# Mutating a nanobody against a Pirellula helix-turn-helix domain protein

The target was a helix-turn-helix domain protein from Pirellula sp. SH-Sr6A.

Target sequence: MPLQTKNDCFLTTAEAADYLGFAEDTVRRYVYRGLIEAQKLGKNLVVLRSECDRYMTEKRGPGRPKENP

Starting nanobody, numbered sequentially along the chain: QVQLQESGGGLVMTGGSLRLSCAVSGRTDSLHRVAWFRQAPGKEREFVSGMQLKFGVTYSADSVKDRFTISRDKTKNTVYLQMNSLKPEDTAVYYCAAGSRGNPGGLVEEDGYNYWGQGTQVTVSS

The two are predicted to dock like this:
Amino acid sequence: MPLQTKNDCFLTTAEAADYLGFAEDTVRRYVYRGLIEAQKLGKNLVVLRSECDRYMTEKRGPGRPKENP
Amino acid sequence: QVQLQESGGGLVMTGGSLRLSCAVSGRTDSLHRVAWFRQAPGKEREFVSGMQLKFGVTYSADSVKDRFTISRDKTKNTVYLQMNSLKPEDTAVYYCAAGSRGNPGGLVEEDGYNYWGQGTQVTVSS
Repeated sequence: MPLQTKNDCFLTTAEAADYLGFAEDTVRRYVYRGLIEAQKLGKNLVVLRSECDRYMTEKRGPGRPKENP
Repeated sequence: QVQLQESGGGLVMTGGSLRLSCAVSGRTDSLHRVAWFRQAPGKEREFVSGMQLKFGVTYSADSVKDRFTISRDKTKNTVYLQMNSLKPEDTAVYYCAAGSRGNPGGLVEEDGYNYWGQGTQVTVSS
């Protein structure tokens, strides 16, 4: 069980990008590609901090796109 | 642009402890994450423990999560790996790695890291 399940929160795409170390637009692209789960809050996309943690700690197999080989 | 230098490896008995250090120099303000990886002879290099620097989030591989702790001293730009209850299967070359902001890799895969040290040998004897 992840250690951070008690204190989850929603991040904007800009906050998620900062948390993940991405360029700001990369979060939107990853949501579109299904690599990061997001929800709509009104017209805006939001991402759970726990989803960012899952992304950072999930092992990925061959065929996953890489931006900087 | 960023240089990593590991130290603290050596020979230790089963059940013992060892602390590895990784001195980080250069443009460290561009870094998002640091980690330790290890490679035993004849095996693929594997993730051991890592840290997302801004928020201090850490994660360790299941095989070491109760025994190894990653930490950082910001004032010395040094990353540590405290290894307790060492076992012979922990014998490996340990590498310090760092990943820049803008690198889309995650914490646990090698492609999240674009700077690597030369490694330090840890040997755990029976």

All structures and effects described here were computed by a prediction model and may not reflect real binding.

## CDR3 and the CDR2 flank

The first round changed the binder with p.Arg101Ala + p.Asn103Thr, and honestly, the predicted mutant looked like a step backward. Arg101 had formed a salt bridge with target Asp18, while Asn103 only grazed target Gly21 and Phe22. The mutant could not be placed reliably. Losing the charge pair was a plausible cause, though the mutations were not separated, and the starting design remained the template.

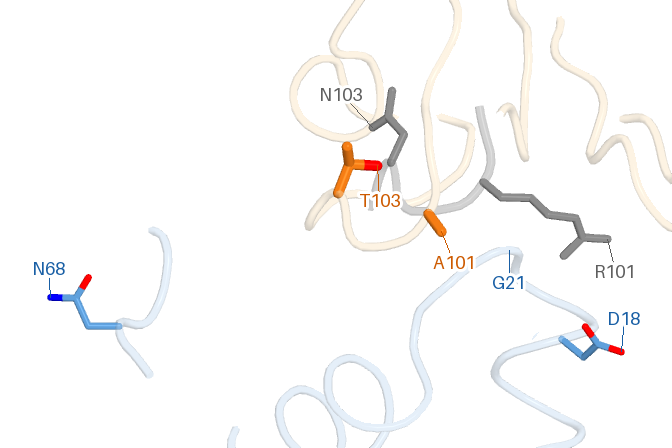
p.Arg101Ala + p.Asn103Thr near target Asp18 and Gly21, with old side chains gray, new ones orange and target residues blue. Only one of the repeated predictions is pictured each time, with dashes for its possible hydrogen bonds; the text follows the consensus of the predictions, so the two can differ.

When p.Pro104Asp + p.Leu107Ile + p.Glu109Asp went in, what we saw was tighter predicted binding. Asp104 kept proline's backbone hydrogen bond to target Tyr55, and added packing on target Phe22 and Tyr30, a hydrogen bond to that Tyr30 and a salt bridge with target Lys66. Ile107 held target Met56 as leucine had. Position 109 traded packing on target Lys59 and a bond to the target Arg60 backbone for a salt bridge with that arginine. The new polar pairings probably helped collectively, and this became the template.

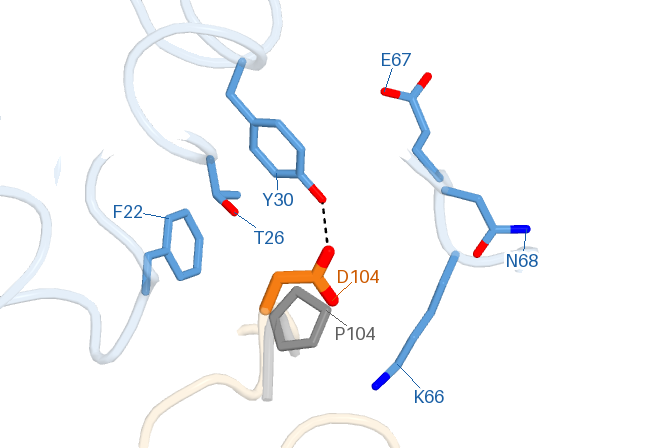
p.Pro104Asp beside target Phe22, Tyr30 and Lys66.

With p.Tyr59Arg in CDR2, the binder was expected to bind far less avidly. Tyr59 had hydrogen-bonded to target Asp53 and packed against it and target Thr57. Arginine might seem a natural partner for aspartate, but no dependable pose emerged, suggesting that a flexible cation could not replace the phenol ring.

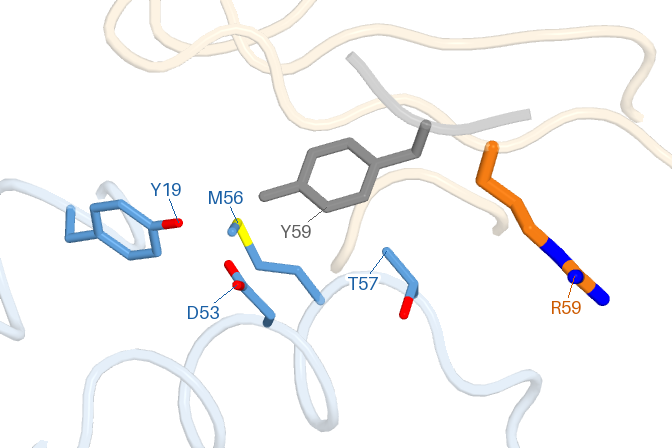
p.Tyr59Arg by target Asp53, Met56 and Thr57.

In the model, p.Val108Phe rendered the binder about as sticky as before. Valine had packed on target Thr57 and Lys59 and shared a backbone hydrogen bond with target Met56. Phenylalanine kept only the Thr57 contact, while hydrogen bonds rearranged around binder His32, Arg33 and Asp104. The extra bulk apparently bought nothing, so valine stayed.

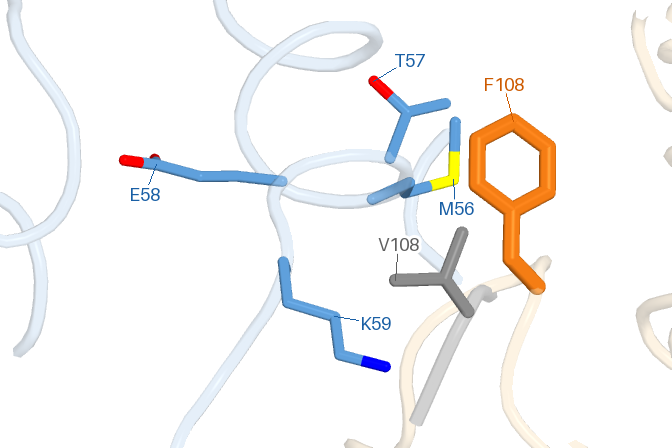
p.Val108Phe alongside target Met56, Thr57 and Lys59.

On the next prediction, p.Arg101Leu made binding weaker. In this template Arg101 only brushed target Gly21, and leucine likewise skimmed target Gly21 and Ala23. The cost may have been indirect, since binder His32 lost its bond to the target Tyr19 backbone and its packing on target Leu20.

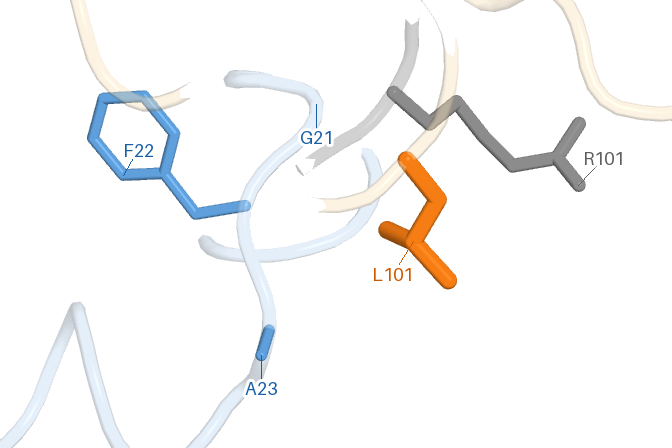
p.Arg101Leu near target Gly21, Phe22 and Ala23.

## CDR1 and the length of CDR3

Where p.Arg33Thr + p.Val108Thr was made, predicted affinity fell steeply. Arg33, in CDR1, had hydrogen-bonded to the target Leu20 backbone, and Val108 had lain against target Thr57 and Lys59. No trustworthy pose remained. Threonine has less reach than arginine and more polarity than valine, so either change could have hurt.

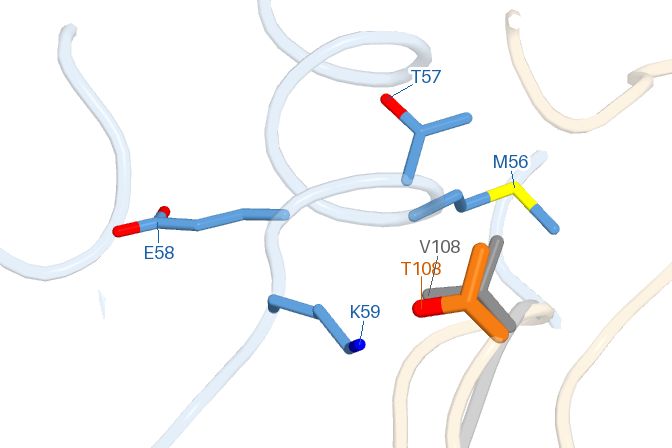
p.Val108Thr next to target Met56, Thr57 and Lys59.

Frankly, the p.Gly99Pro mutant looked like a setback in the prediction. Gly99 had no persistent contact with the target, yet the mutant failed to dock convincingly. Contacts could not explain this; proline may have forced an unsuitable backbone shape at the base of CDR3.

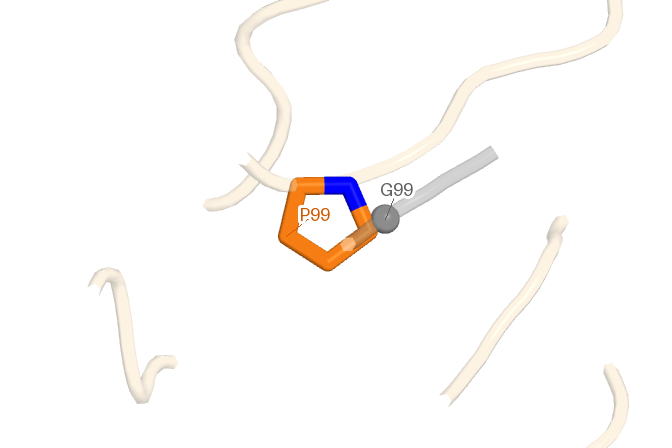
p.Gly99Pro, with no target residue close enough to be drawn.

Introducing p.Gly106Pro gave tighter modelled binding. Glycine had only skirted target Tyr55, Met56 and Arg60, whereas the proline ring packed against them. The pose shifted, bringing binder Gln52 onto target Leu20 and Asp104 onto target Thr26, although His32 lost some of its hold. Here proline probably filled space and steadied the loop, and it joined the template.

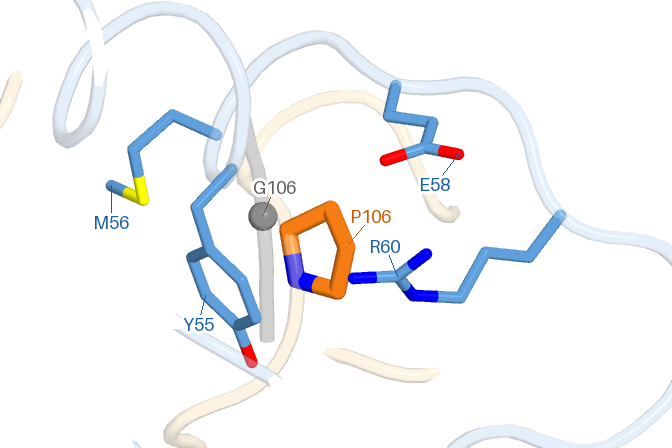
p.Gly106Pro against target Tyr55, Met56 and Arg60.

Carrying p.Arg33Asn, the binder was predicted to hold the target much less avidly. Arg33 by now made only glancing contact with target Phe22 and Met56. Asparagine made no lasting contact, although binder His32 regained packing on target Gly21. So small a change hardly explained the drop; arginine may have supported the neighbouring loops.

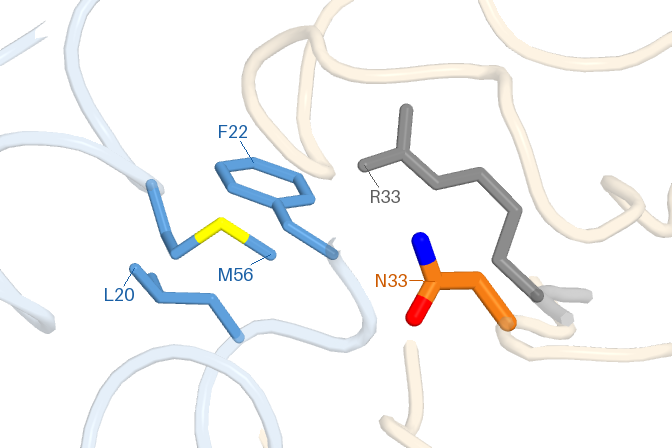
p.Arg33Asn near target Leu20, Phe22 and Met56.

The combination p.Gly105Asn + p.Pro106Ile + p.Asp111Glu left the modelled binder far less sticky, without a credible pose. Gly105 had lightly touched target Phe22, Tyr55 and Met56, and Asp111 had grazed target Gly63 and Arg64. Crowding at 105 or losing the well-packed Pro106 ring might have been responsible, but the round could not distinguish them.

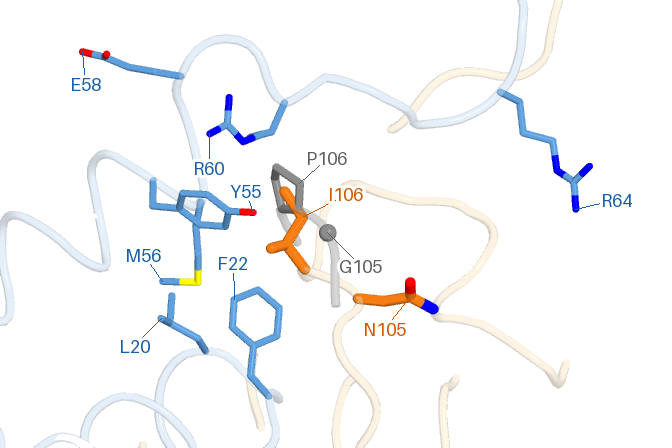
p.Gly105Asn + p.Pro106Ile among target Phe22, Tyr55, Met56 and Arg60.

## The loops around target Asp18 to Gly21

By prediction, p.Gln52Leu made binding stronger. Glutamine, in CDR2, had bonded to the target Asp18 backbone and packed on target Leu20 and Gly21. Leucine instead settled on target Tyr19. As the pose moved, binder His32 recovered contacts along target Tyr19 to Gly21, while Asp104 left target Thr26. A nonpolar side chain seemed to suit this largely hydrophobic patch, and Leu52 was carried forward.

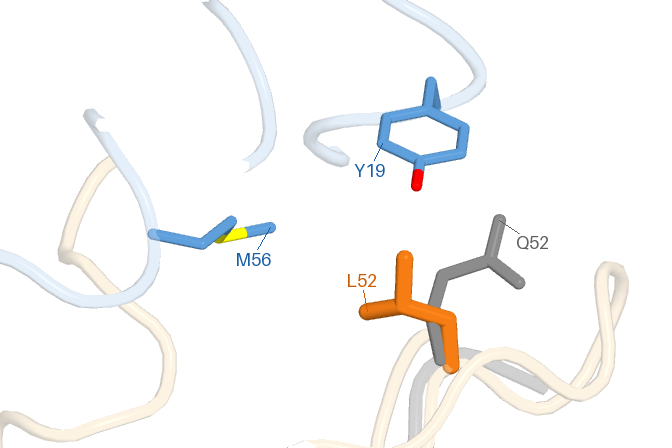
p.Gln52Leu by target Tyr19 and Met56, with the old binder laid onto the new pose.

Where p.His32Leu + p.Asp104Met + p.Asp109Trp was made, computed affinity slipped. Leu32 lost histidine's bonds to the target Tyr19 and Gly21 backbone, and Met104 gave up aspartate's bonds to target Tyr30 and Tyr55. Binder Arg101 and Gly102 also let go of target Asp18 and Gly21. Trp109 gained packing on target Arg60 and a bond to the target Glu58 backbone, apparently too little to offset the polar losses.

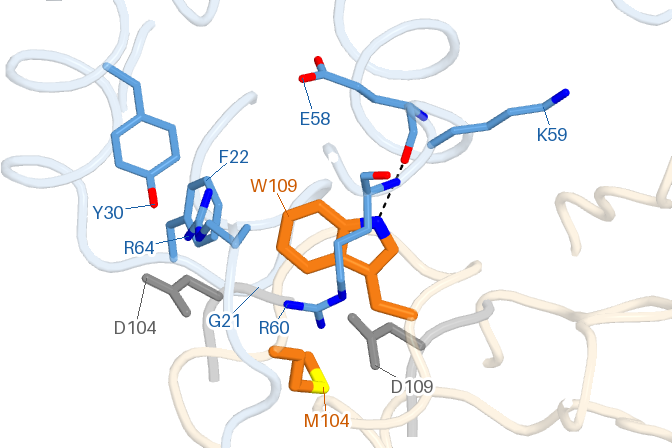
p.Asp104Met + p.Asp109Trp near target Gly21, Tyr30, Glu58 and Arg60.

Honestly, the p.His32Asn + p.Phe55Tyr mutant looked like an improvement in the model. Of histidine's contacts, Asn32 kept just the bond to the target Gly21 backbone. Binder Tyr55 preserved phenylalanine's packing on target Asp18 and Tyr19 and added a hydrogen bond to that aspartate. The pose shifted again: Leu52 moved onto target Leu20, and Asp104 bonded to target Thr26 and the target Ala23 backbone. Neither mutation could be credited alone, and both entered the template.

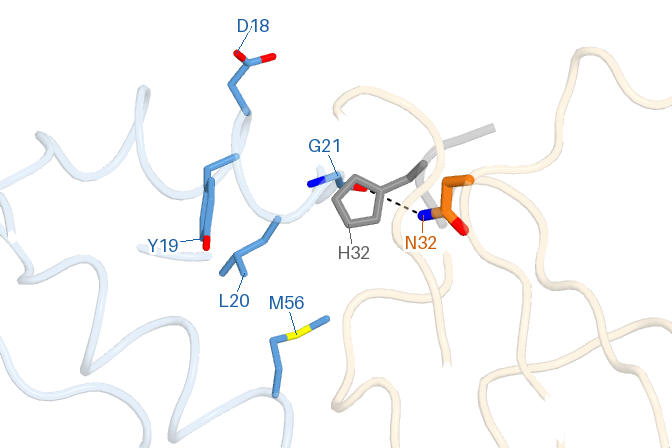
p.His32Asn beside target Tyr19, Leu20 and Gly21.

## The target helix from Asp53 to Thr57

When we introduced p.Tyr59Phe, looser binding was predicted. Phenylalanine retained the packing on target Asp53, Met56 and Thr57 but could not hydrogen-bond to the aspartate. Since only the hydroxyl had been removed, that bond very likely mattered.

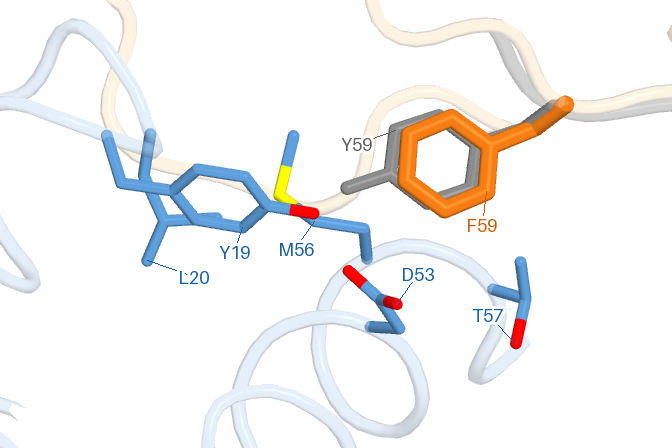
p.Tyr59Phe against target Asp53, Met56 and Thr57.

With p.Tyr59His, the binder was expected to bind much less avidly. Histidine packed on the same target residues but also missed the bond to target Asp53, and the contacts of binder Asp104 rearranged. Its smaller, more polar ring probably lacked both tyrosine's reach and phenylalanine's hydrophobic surface.

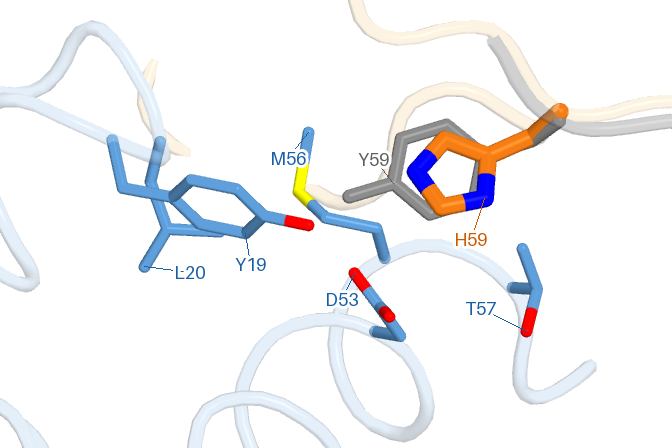
p.Tyr59His facing target Asp53, Met56 and Thr57.

In the prediction, p.Tyr55Met + p.Tyr59Ser rendered the binder far less sticky. Binder Met55 still packed on target Asp18 and Tyr19 but lost the hydrogen bond, and Ser59 merely grazed target Thr57. Binder Asp104 also lost its bonds to target Ala23 and Thr26. Serine's hydroxyl presumably sat too near the backbone to stand in for tyrosine's, though either mutation could have contributed.

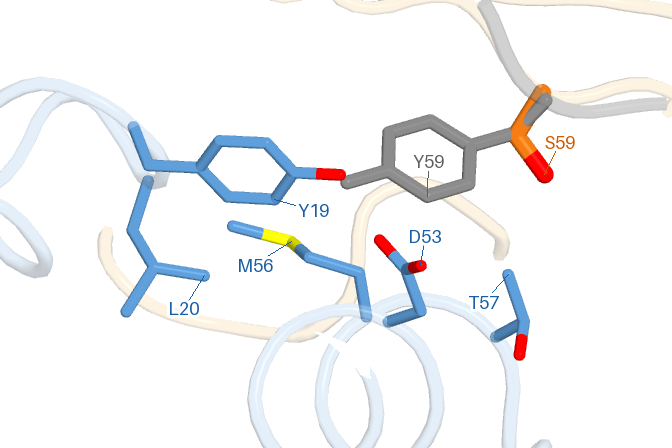
p.Tyr59Ser near target Asp53, Met56 and Thr57.

As computed, p.Tyr59Arg + p.Asp104Leu + p.Pro106Met made binding far weaker, with no reliable pose. The mutations removed the tyrosine on target Asp53, the carboxylate by target Thr26 and the ring against target Tyr55 and Met56. Arg59 had already fared badly alone, so little could be inferred about its companions.

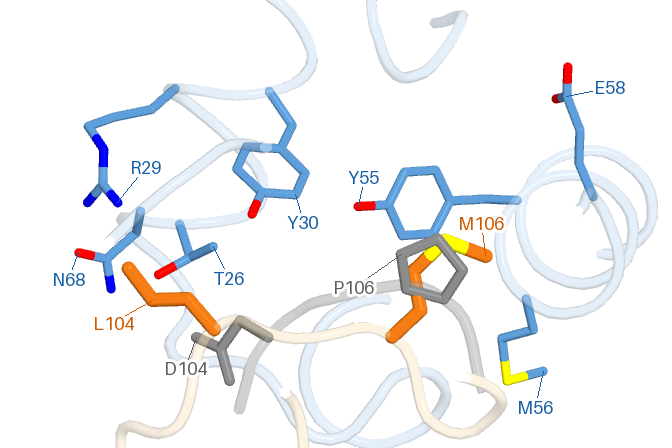
p.Asp104Leu + p.Pro106Met near target Thr26, Tyr30, Tyr55 and Met56.

Where p.Tyr59Asn + p.Pro106Val was made, predicted affinity plunged, and the binder could not be placed with confidence. Asparagine can donate hydrogen bonds but was probably too short for target Asp53, while valine lacked the rigidity proline had brought beside target Tyr55 and Met56. Their effects could not be separated.

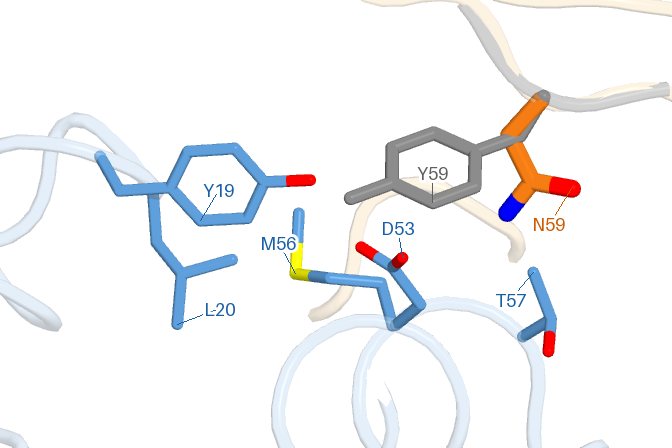
p.Tyr59Asn by target Asp53, Met56 and Thr57, with the variant laid onto the earlier design's pose.

Frankly, the modelled p.Tyr59Pro mutant looked like a large step backward, again lacking a convincing pose. Proline offered neither a donor for target Asp53 nor a broad ring for target Met56 and Thr57, and it may have distorted the binder's strand. Tyrosine stayed.

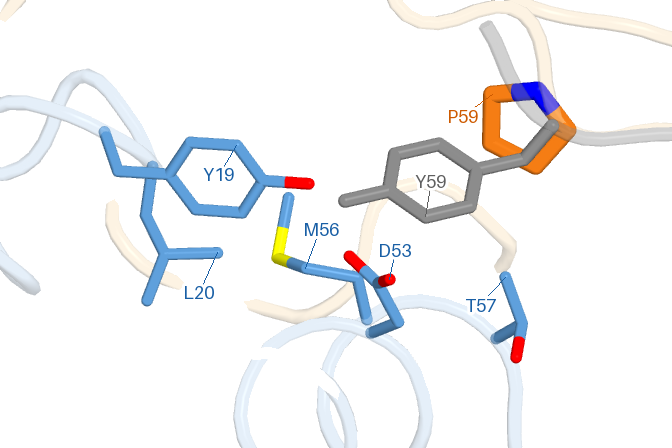
p.Tyr59Pro beside target Asp53, Met56 and Thr57.

## The interface as a whole

The best design carried p.His32Asn + p.Gln52Leu + p.Phe55Tyr + p.Pro104Asp + p.Gly106Pro + p.Leu107Ile + p.Glu109Asp. It had a confidently modelled interface and was predicted to bind far better than the starting nanobody.

Its sequence: QVQLQESGGGLVMTGGSLRLSCAVSGRTDSLNRVAWFRQAPGKEREFVSGMLLKYGVTYSADSVKDRFTISRDKTKNTVYLQMNSLKPEDTAVYYCAAGSRGNDGPIVDEDGYNYWGQGTQVTVSS

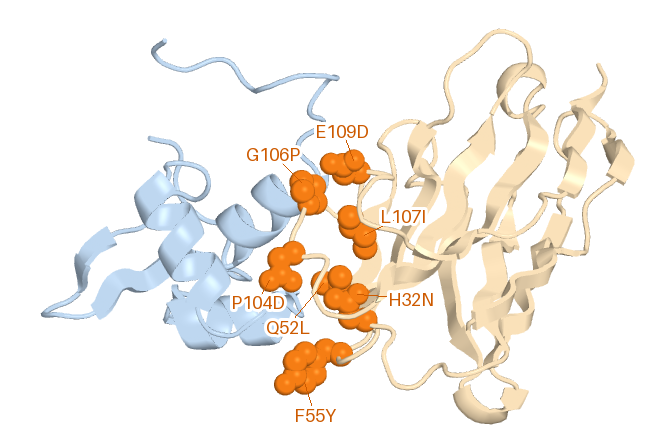
The whole final complex, with the target pale blue, the binder pale orange and side chains that differ from the start as orange spheres.

Around target Asp18 to Gly21, the predictions favored polar anchors beside hydrophobic packing. Binder Lys54 and Tyr55 engaged target Asp18, Val57 covered target Tyr19, Leu52 bridged target Leu20 and Met56, and Asn32 bonded to the target Gly21 backbone. Nearby, a small hydrogen-bond acceptor, binder Asp104, suited target Ala23 and Thr26.

On the target's Asp53 to Thr57 helix, they favored tyrosine at binder position 59, seemingly for both ring and hydroxyl. Compact nonpolar CDR3 residues completed this face: Pro106 on target Tyr55 and Met56, Ile107 on target Met56, and Val108 on target Thr57, where more bulk added nothing.

They argued against every tested replacement of binder Tyr59, against proline at 99, and against removing Arg33 or Arg101, even when those arginines hardly met the target. Nonpolar residues at 32 and 104 also fared poorly, though only in combination with other mutations.